The target is a DUF3572 family protein from Rhodobacterales, possibly a single domain of it.

Target sequence: MKKEIAQEKAIAALVWLSSDDALTGQFLGASGLSVEDMRAAIAKGDHGFLSAVVEFISQDDAWVVEAAGAIGLTPDEFVTLRQVMLGRSATHWT

Starting antibody Fv, numbered sequentially along each chain: VH: EVQLQQPGPVLVKPGASVRMSCKASGYTFTSHAMNWVKQSHGKSLEWIGIIYPSNGNTKYNQKFKGKATLTVDTSSSTAYMELNSLTSEDSAVYYCTRSISNLFGLAGMGYWGQGTSVTVSS VL: DVVLTQTPLSLPVNIGDQASISCKSTKSVVDSDGLNNLDWYLQKPGQSPQLLIYLAKIRFSGVPDRFSGSGSGTDFTLKISRVEAEDLGVYYCFQSLSTPTFGSGTKLEIK

In silico complex, binder last:
Amino acid sequence: MKKEIAQEKAIAALVWLSSDDALTGQFLGASGLSVEDMRAAIAKGDHGFLSAVVEFISQDDAWVVEAAGAIGLTPDEFVTLRQVMLGRSATHWT
Amino acid sequence: EVQLQQPGPVLVKPGASVRMSCKASGYTFTSHAMNWVKQSHGKSLEWIGIIYPSNGNTKYNQKFKGKATLTVDTSSSTAYMELNSLTSEDSAVYYCTRSISNLFGLAGMGYWGQGTSVTVSS
Amino acid sequence: DVVLTQTPLSLPVNIGDQASISCKSTKSVVDSDGLNNLDWYLQKPGQSPQLLIYLAKIRFSGVPDRFSGSGSGTDFTLKISRVEAEDLGVYYCFQSLSTPTFGSGTKLEIK
């Protein structure tokens, strides 16, 4: 999965998250971030924020299945997305 | 699955009023605003207004103030639009639509009803 | 009101062609957070509008990757890399920064 596609899919995952008030509240509560931070992250393509979204969703297998389907990925491709957002096979990543 | 159900075609007389429904399912109705859109035959789409089911607050396109009235019934998860003082210019297809997320205001209207065709004839 | 001018109004294509549709707004649609409040919709014959692209460049779920949006501020483009028969219909741009308005539409049709 190319980095540009991964960023695009991470934004789509954030949009999916934001469509559910309960999930949004859980994410913002866990991260200490605001709705304004979410909007700004999309506008700037903030890699750290988008990676945190993908990590949050990855905590629950049912969320991964739903999010992957919503953004046009299989669950396995969502795992690949997570790895790309973390800098997967980079020399300082093992 | 998010679904918005709208009634089929209606025929009404000039000067009358019509109220059409938009029954929502597959999400928490009070958590998302509902938009209404007009499509006249051979014309582009026009945004009519938005209603917030949690408190009943509305905003209207200035063109439709006094013509359209938006309401909700949260117990039935249904949004309503009433058009008054109907003329032939009100003959159109009327859609209810919801944004994919609260995060972006009205951007990203991803969920649409099938539309209600209103025909005003003498 | 913000006026959205689409060009062309009619776009005849062959299947497999690239297609490009322009939308120009009379005012910037960028909000205070830097988001472009510009969407693209397709209305196929006899159907409700369907969302393709939101916030200028983000594809909605289920939209094929042959659709891409670009642009910022006042000038926006929708591209279809290889037109398929299911892509035929009328394309509308839409802004939601101020009182929401739609473009006049671009009909994509077979030559």
């Amino acid at each position: 999965m190319k980095k540009e596609i991964a960023q695009e899919k991470a934004i789509a995952a954030l949009v999916w998250l934001s469509s559910d008030d309960a999930l949004t509240g859980q994410f913002l509560g866990a991260s200490g971030l605001s709705v304004e931070d979410m909007r700004a992250a999309i506008a700037k393509g903030d890699h750290g924020f988008l990676s945190a979204v993908v990590e949050f969703i990855s905590q629950d297998d049912a969320w991964v299945v739903e999010a992957a389907g919503a953004i046009g990925l299989t669950p396995d491709e969502f795992v690949t997305l997570r790895q790309v957002m973390l800098g997967r096979s980079a020399t300082h990543w093992t | 699955e998010v679904q918005l159900q709208q009634p089929g075609p209606v025929l009404v007389k000039p000067g009358a009023s019509v109220r059409m429904s938009c029954k929502a399912s597959g999400y928490t109705f009070t958590s998302h605003a509902m938009n209404w859109v007009k499509q006249s035959h051979g014309k582009s789409l026009e945004w009519i207004g938005i209603i917030y089911p949690s408190n009943g607050n509305t905003k209207y396109n200035q063109k439709f103030k006094g013509k359209a009235t938006l309401t909700v019934d949260t117990s039935s998860s249904t949004a309503y639009m009433e058009l008054n003082s109907l003329t032939s210019e009100d003959s159109a297809v009327y859609y209810c639509t919801r944004s994919i997320s609260n995060l972006f205001g009205l951007a990203g209207m991803g969920y649409w009803g099938q539309g209600t065709s209103v025909t005003v004839s003498s | 009101d913000v006026v959205l001018t689409q060009t062309p109004l009619s776009l005849p294509v062959n299947i497999g062609d690239q297609a490009s549709i322009s939308c120009k707004s009379t005012k910037s649609v960028v909000d205070s957070d830097g988001l472009n409040n510009l969407d693209w919709y397709l209305q196929k014959p006899g159907q409700s509008p369907q969302l393709l692209i939101y916030l200028a460049k983000i594809r909605f779920s289920g939209v094929p990757d042959r659709f891409s949006g670009s642009g910022s501020g006042t000038d926006f483009t929708l591209k279809i890399s290889r037109v398929e028969a299911e892509d035929l219909g009328v394309y509308y741009c839409f802004q939601s920064l101020s009182t929401p308005t739609f473009g006049s539409g671009t009909k994509l049709e077979i030559k």

All structures and changes in binding described here are predictions, and none has been measured.

What happens when the starting design, our first reference, receives heavy-chain p.Ser31His + light-chain p.Tyr54Thr?

Result: Predicted affinity is essentially unchanged, and the reference stays. In CDR-H1, His31 hydrogen-bonds to target Asp21, which serine only grazed. However, the smaller framework Thr54 gives up tyrosine's packing on target Val15. Heavy-chain Ile100 also leaves Val15, and heavy-chain His32 loses target Ser19. Gain and losses may cancel.

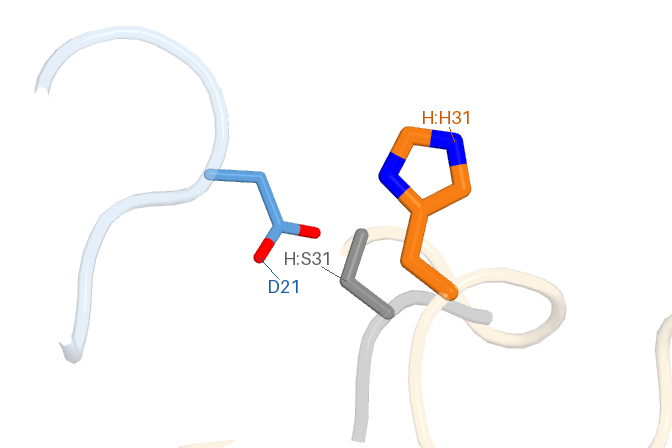
Heavy-chain p.Ser31His beside target Asp21, with the old side chain gray, the new one orange and the target blue. Dashes in these pictures mark polar contacts in a single prediction; the text counts only contacts that most of the models share.

How does CDR-H3 respond to heavy-chain p.Ile100Tyr + p.Ser101Leu?

Result: The variant falls far behind in the prediction and is dropped. In the reference, Ile100 rests against target Val15 and Ser101 hydrogen-bonds to target Ser18. The variant cannot be placed reliably. Both replacements are bulkier and leucine lacks a hydroxyl, so crowding or a missing hydrogen bond could be responsible.

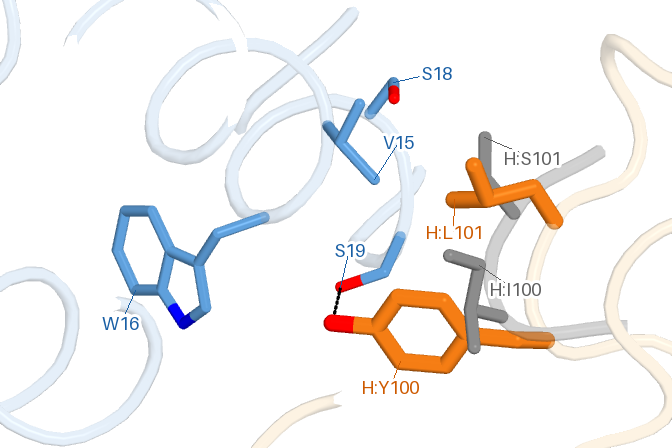
Heavy-chain p.Ile100Tyr + p.Ser101Leu with target Val15, Trp16, Ser18 and Ser19.

What about heavy-chain p.Phe104Gly + light-chain p.Asp31Tyr, in CDR-H3 and CDR-L1?

Result: This is expected to be a much weaker binder, so the reference stands. Phe104 covers target Val15 and Ile42, while Asp31 forms a salt bridge with target Arg39. No dependable binding geometry emerges for the variant. Glycine removes a hydrophobic side chain and tyrosine removes a charge, and either loss might suffice.

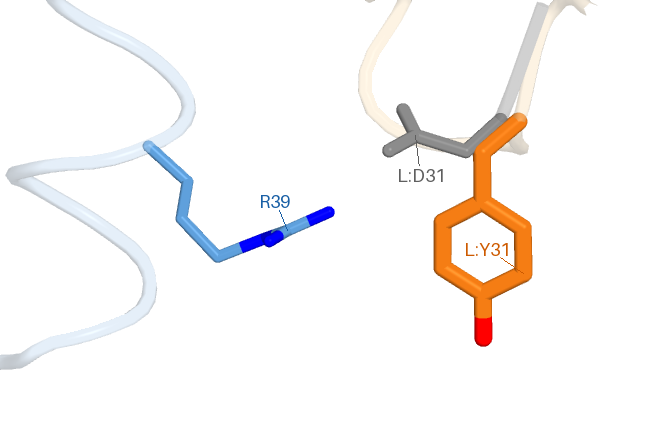
Light-chain p.Asp31Tyr near target Arg39, with the variant overlaid on the earlier pose.

What does heavy-chain p.Leu103Phe do on its own in CDR-H3?

Result: Predicted affinity decreases, and leucine is retained. Leu103 nestles among target Ser18, Met38 and Arg39, with its backbone hydrogen-bonded to Arg39. With phenylalanine the placement becomes uncertain. Both residues are hydrophobic, so shape is the likely issue: a broad, rigid ring may fit poorly where a branched chain sits.

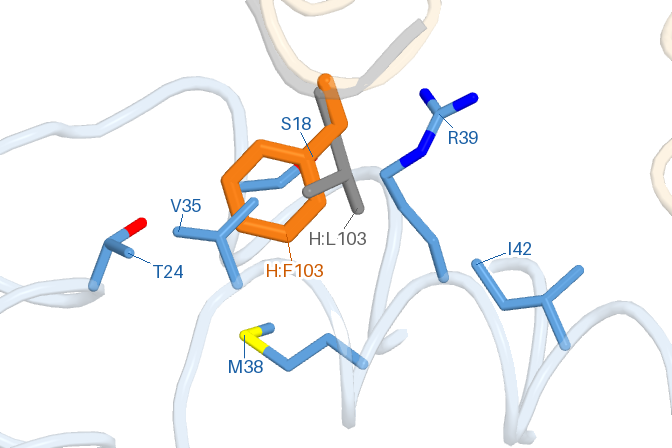
Heavy-chain p.Leu103Phe among target Ser18, Thr24, Val35, Met38, Arg39 and Ile42.

And heavy-chain p.Leu103Gly + light-chain p.Ile58Thr?

Result: The pair comes out far behind in the prediction and is discarded. Its position on the target is unresolved. Glycine would vacate the space Leu103 fills, and in CDR-L2 threonine would bring a polar group to where Ile58 meets target Ile11. Lost hydrophobic packing is plausible at both sites, though this step cannot separate them.

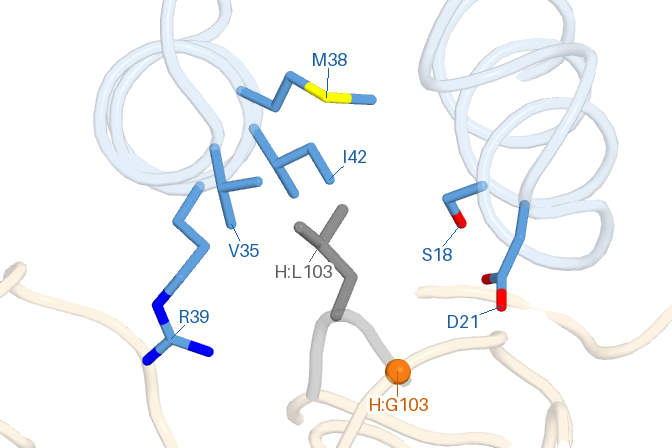
Heavy-chain p.Leu103Gly, overlaid on the earlier pose, with target Ser18, Asp21, Val35, Met38, Arg39 and Ile42.

What follows from light-chain p.Ser61Ala in CDR-L2?

Result: The prediction is level with the reference, which remains. Ser61 hydrogen-bonds to the backbone of target Ala70, whereas alanine only brushes that residue. The bond seems to be worth little in this design, perhaps because water can serve as a partner instead.

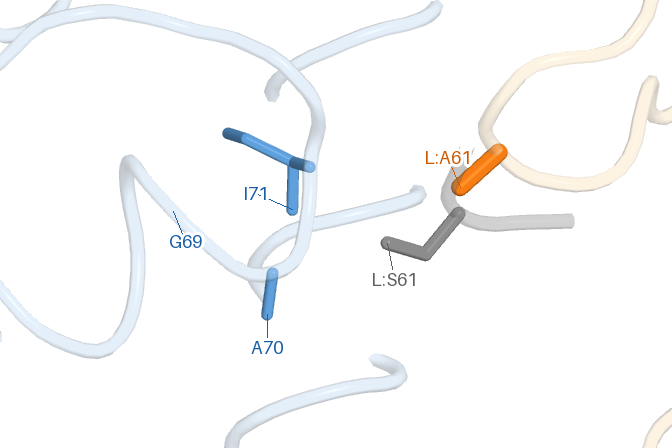
Light-chain p.Ser61Ala beside target Gly69, Ala70 and Ile71.

How does heavy-chain p.Phe104Leu + light-chain p.Arg59His compare?

Result: Predicted affinity increases, and this variant becomes the reference. Leu104 keeps target Val15 but lets go of Ile42. In CDR-L2, His59 replaces arginine's salt bridge to target Glu8 with hydrogen bonds from both its side chain and its backbone. Elsewhere, light-chain Ile58 reaches Glu8, light-chain Ser61 bonds to the backbone of target Gly69, and heavy-chain Ser101 meets target Ser19. The smaller side chains may let the surfaces settle together, but neither mutation can take sole credit.

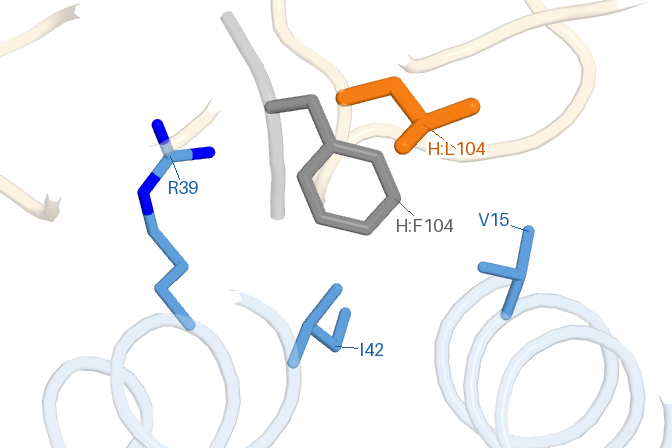
Heavy-chain p.Phe104Leu with target Val15, Arg39 and Ile42.

What if that light-chain histidine changes in turn, with p.His59Tyr?

Result: A much weaker binder is expected, and His59 stays. The histidine is hydrogen-bonded to target Glu8, while the tyrosine variant finds no trustworthy placement. Tyrosine can donate a hydrogen bond too, but from the far end of a larger ring. Since the long, flexible arginine was accommodated, rigid bulk and donor position probably matter more than length alone.

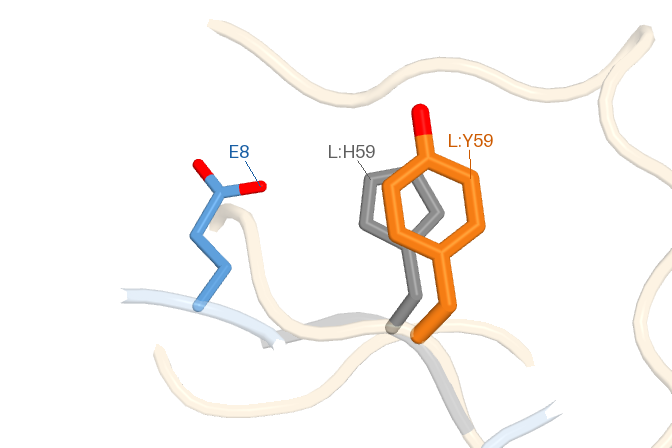
Light-chain p.His59Tyr beside target Glu8.

Where does light-chain p.Asp33Leu + p.Leu35Ile, both in CDR-L1, leave the design?

Result: It comes out behind in the prediction and is set aside. Leu33 still lies against target Arg39 but cannot form aspartate's salt bridge. Ile35 touches only target Ala43, where leucine also reached Arg39 and Ile42. Heavy-chain Leu103 loses its packing on Arg39, and the recently gained packing on target Ser19 and Glu8 disappears. Removing the charge may loosen the whole arrangement, although the two mutations are confounded.

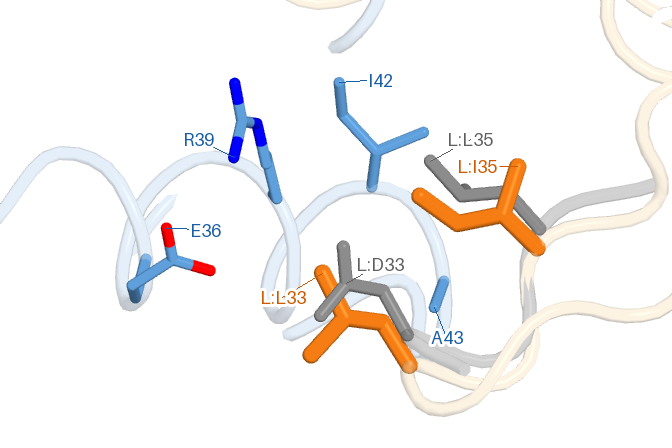
Light-chain p.Asp33Leu + p.Leu35Ile with target Glu36, Arg39, Ile42 and Ala43.

What is the effect of heavy-chain p.Ser31Lys in CDR-H1?

Result: Predicted affinity decreases, so serine remains. Lysine lies against target Asp21, which serine only skimmed, yet no salt bridge appears. Opposite charges placed near each other do not guarantee a gain, and the contacts do not explain this loss.

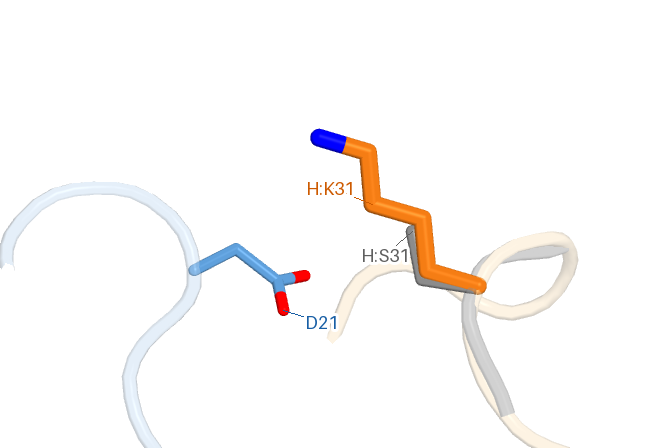
Heavy-chain p.Ser31Lys near target Asp21, with the old binder overlaid on the new pose.

How does heavy-chain p.Asn102Pro fare in CDR-H3?

Result: It is expected to be a stronger binder and takes over as the reference. Asparagine had no lasting contact with the target, and proline only grazes target Ser18 and Ser19, so direct contact explains little. Proline restricts the backbone, and it may hold its neighbors, heavy-chain Ser101 and Leu103, in a shape suited to binding.

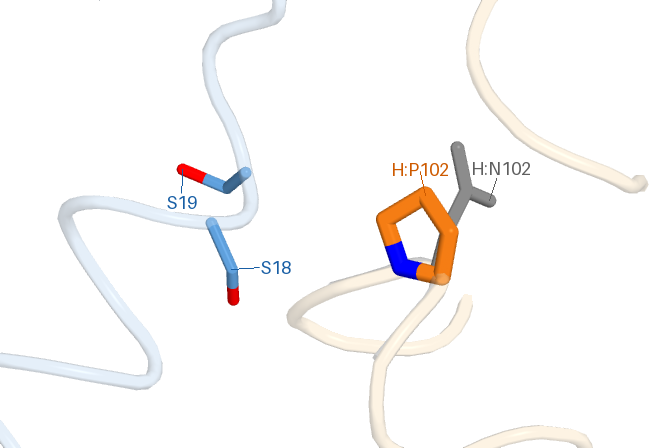
Heavy-chain p.Asn102Pro beside target Ser18 and Ser19.

What comes of heavy-chain p.Gly110Asp + light-chain p.Leu35Ile?

Result: The variant comes out ahead in the prediction, and both mutations enter the reference. Neither glycine nor aspartate at CDR-H3 position 110 holds a contact with the target. Ile35 preserves leucine's packing on target Arg39, Ile42 and Ala43. Light-chain Ser61 gains packing on target Ile71 and a hydrogen bond to the backbone of Gly72, while heavy-chain Ser31 and His32 release target Asp21 and Ser19.

A small shift of the antibody may account for this, though which mutation drives it is unclear. Ile35 fits here with light-chain Asp33 present, which suggests that the earlier setback owed more to losing that aspartate.

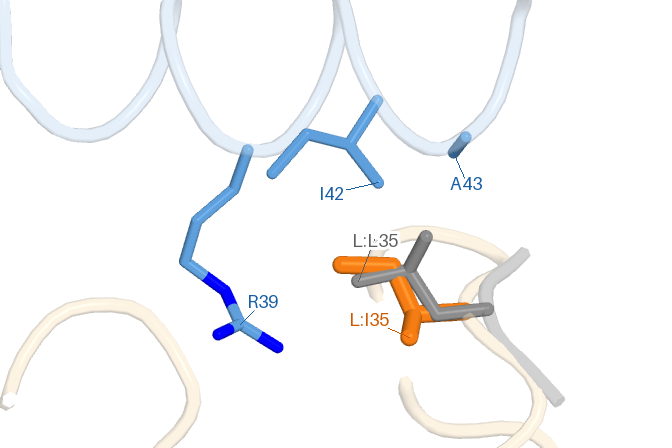
Light-chain p.Leu35Ile with target Arg39, Ile42 and Ala43.

What does light-chain p.Ile58Ser + p.Ser61Ala do to CDR-L2?

Result: Predicted affinity decreases sharply, and the reference is kept. Ser58 scarcely reaches target Glu8 and Ile11, against which isoleucine packed. Ala61 still meets target Ile71 but loses the hydrogen bonds to the Gly69 and Gly72 backbone. The earlier neutrality of p.Ser61Ala points toward position 58 as the cause. Ser61 has since acquired new partners, however, so both mutations may contribute.

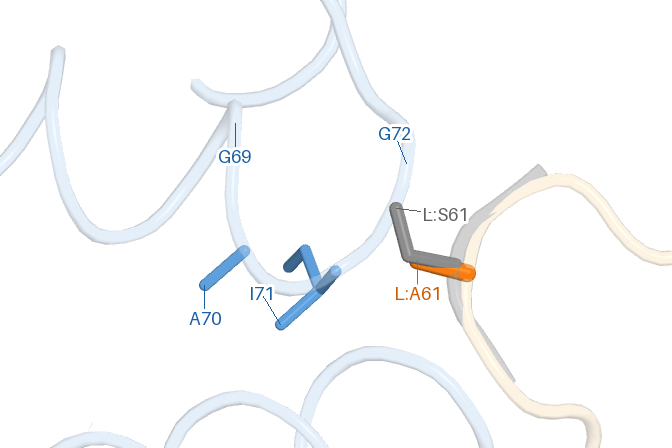
Light-chain p.Ser61Ala with target Gly69, Ala70, Ile71 and Gly72.

How about heavy-chain p.Leu104Pro + light-chain p.Ile58Leu?

Result: This design is expected to be a far weaker binder and is not adopted. Leu104 packs against target Val15, and Ile58 against target Glu8 and Ile11, but the variant's contacts cannot be read with confidence. Proline could distort CDR-H3 at this position, and leucine branches differently from isoleucine. Either might spoil the fit.

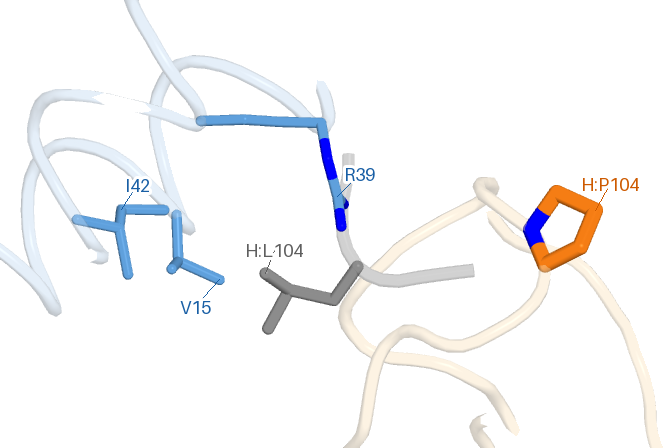
Heavy-chain p.Leu104Pro, overlaid on the earlier pose, with target Val15, Arg39 and Ile42.

What happens with heavy-chain p.Ser101Asp + light-chain p.Asp33Ser?

Result: The prediction puts it far behind, leaving the reference in place. Ser101 hydrogen-bonds to target Ser18 and Asp33 pairs with target Arg39, while the variant has no well-defined position. Asp101 may force a charge into a snug site, and Ser33 cannot make the salt bridge. Their individual costs are unknown.

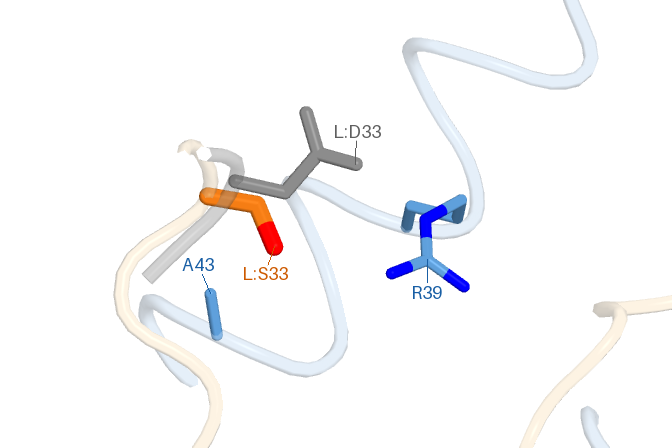
Light-chain p.Asp33Ser near target Arg39 and Ala43, with the variant overlaid on the earlier pose.

The best design overall carries heavy-chain p.Asn102Pro + p.Phe104Leu + p.Gly110Asp and light-chain p.Leu35Ile + p.Arg59His. Its interface is confidently modelled, and it is expected to be a much stronger binder than the start.

Final sequence: VH: EVQLQQPGPVLVKPGASVRMSCKASGYTFTSHAMNWVKQSHGKSLEWIGIIYPSNGNTKYNQKFKGKATLTVDTSSSTAYMELNSLTSEDSAVYYCTRSISPLLGLAGMDYWGQGTSVTVSS VL: DVVLTQTPLSLPVNIGDQASISCKSTKSVVDSDGINNLDWYLQKPGQSPQLLIYLAKIHFSGVPDRFSGSGSGTDFTLKISRVEAEDLGVYYCFQSLSTPTFGSGTKLEIK

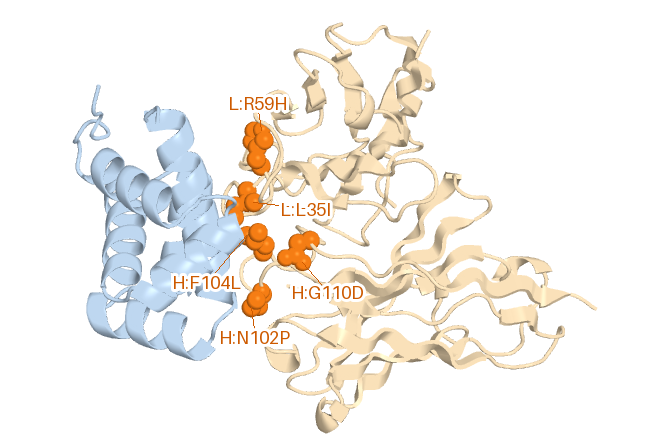
The whole final complex, with the target pale blue, the binder pale orange and side chains that differ from the start as orange spheres.

So what does this target want from a binder? The predictions favor medium-sized, branched hydrophobic side chains against its helices. Heavy-chain Ile100 and Leu104 cover target Val15, and heavy-chain Leu103 sits among target Ser18, Met38, Arg39 and Ile42. Light-chain Ile35 meets target Arg39, Ile42 and Ala43, and light-chain Ile58 meets target Glu8 and Ile11.

Around this packing, they favor acidic light-chain Asp31 and Asp33 facing target Arg39, and a compact hydrogen-bonding histidine at light-chain 59 facing target Glu8. Small hydroxyl side chains suit heavy-chain 101, opposite target Ser18, and less certainly light-chain 61, opposite the target backbone at Gly69 and Gly72. Proline is favored at heavy-chain 102, probably for loop shape.

The clearest things to avoid, each predicted to hurt on its own, are phenylalanine at heavy-chain 103, tyrosine at light-chain 59 and lysine at heavy-chain 31. Evidence from paired mutations also argues against stripping back the hydrophobic side chains, removing the acids around target Arg39, enlarging heavy-chain 100 or 101, and placing proline at heavy-chain 104.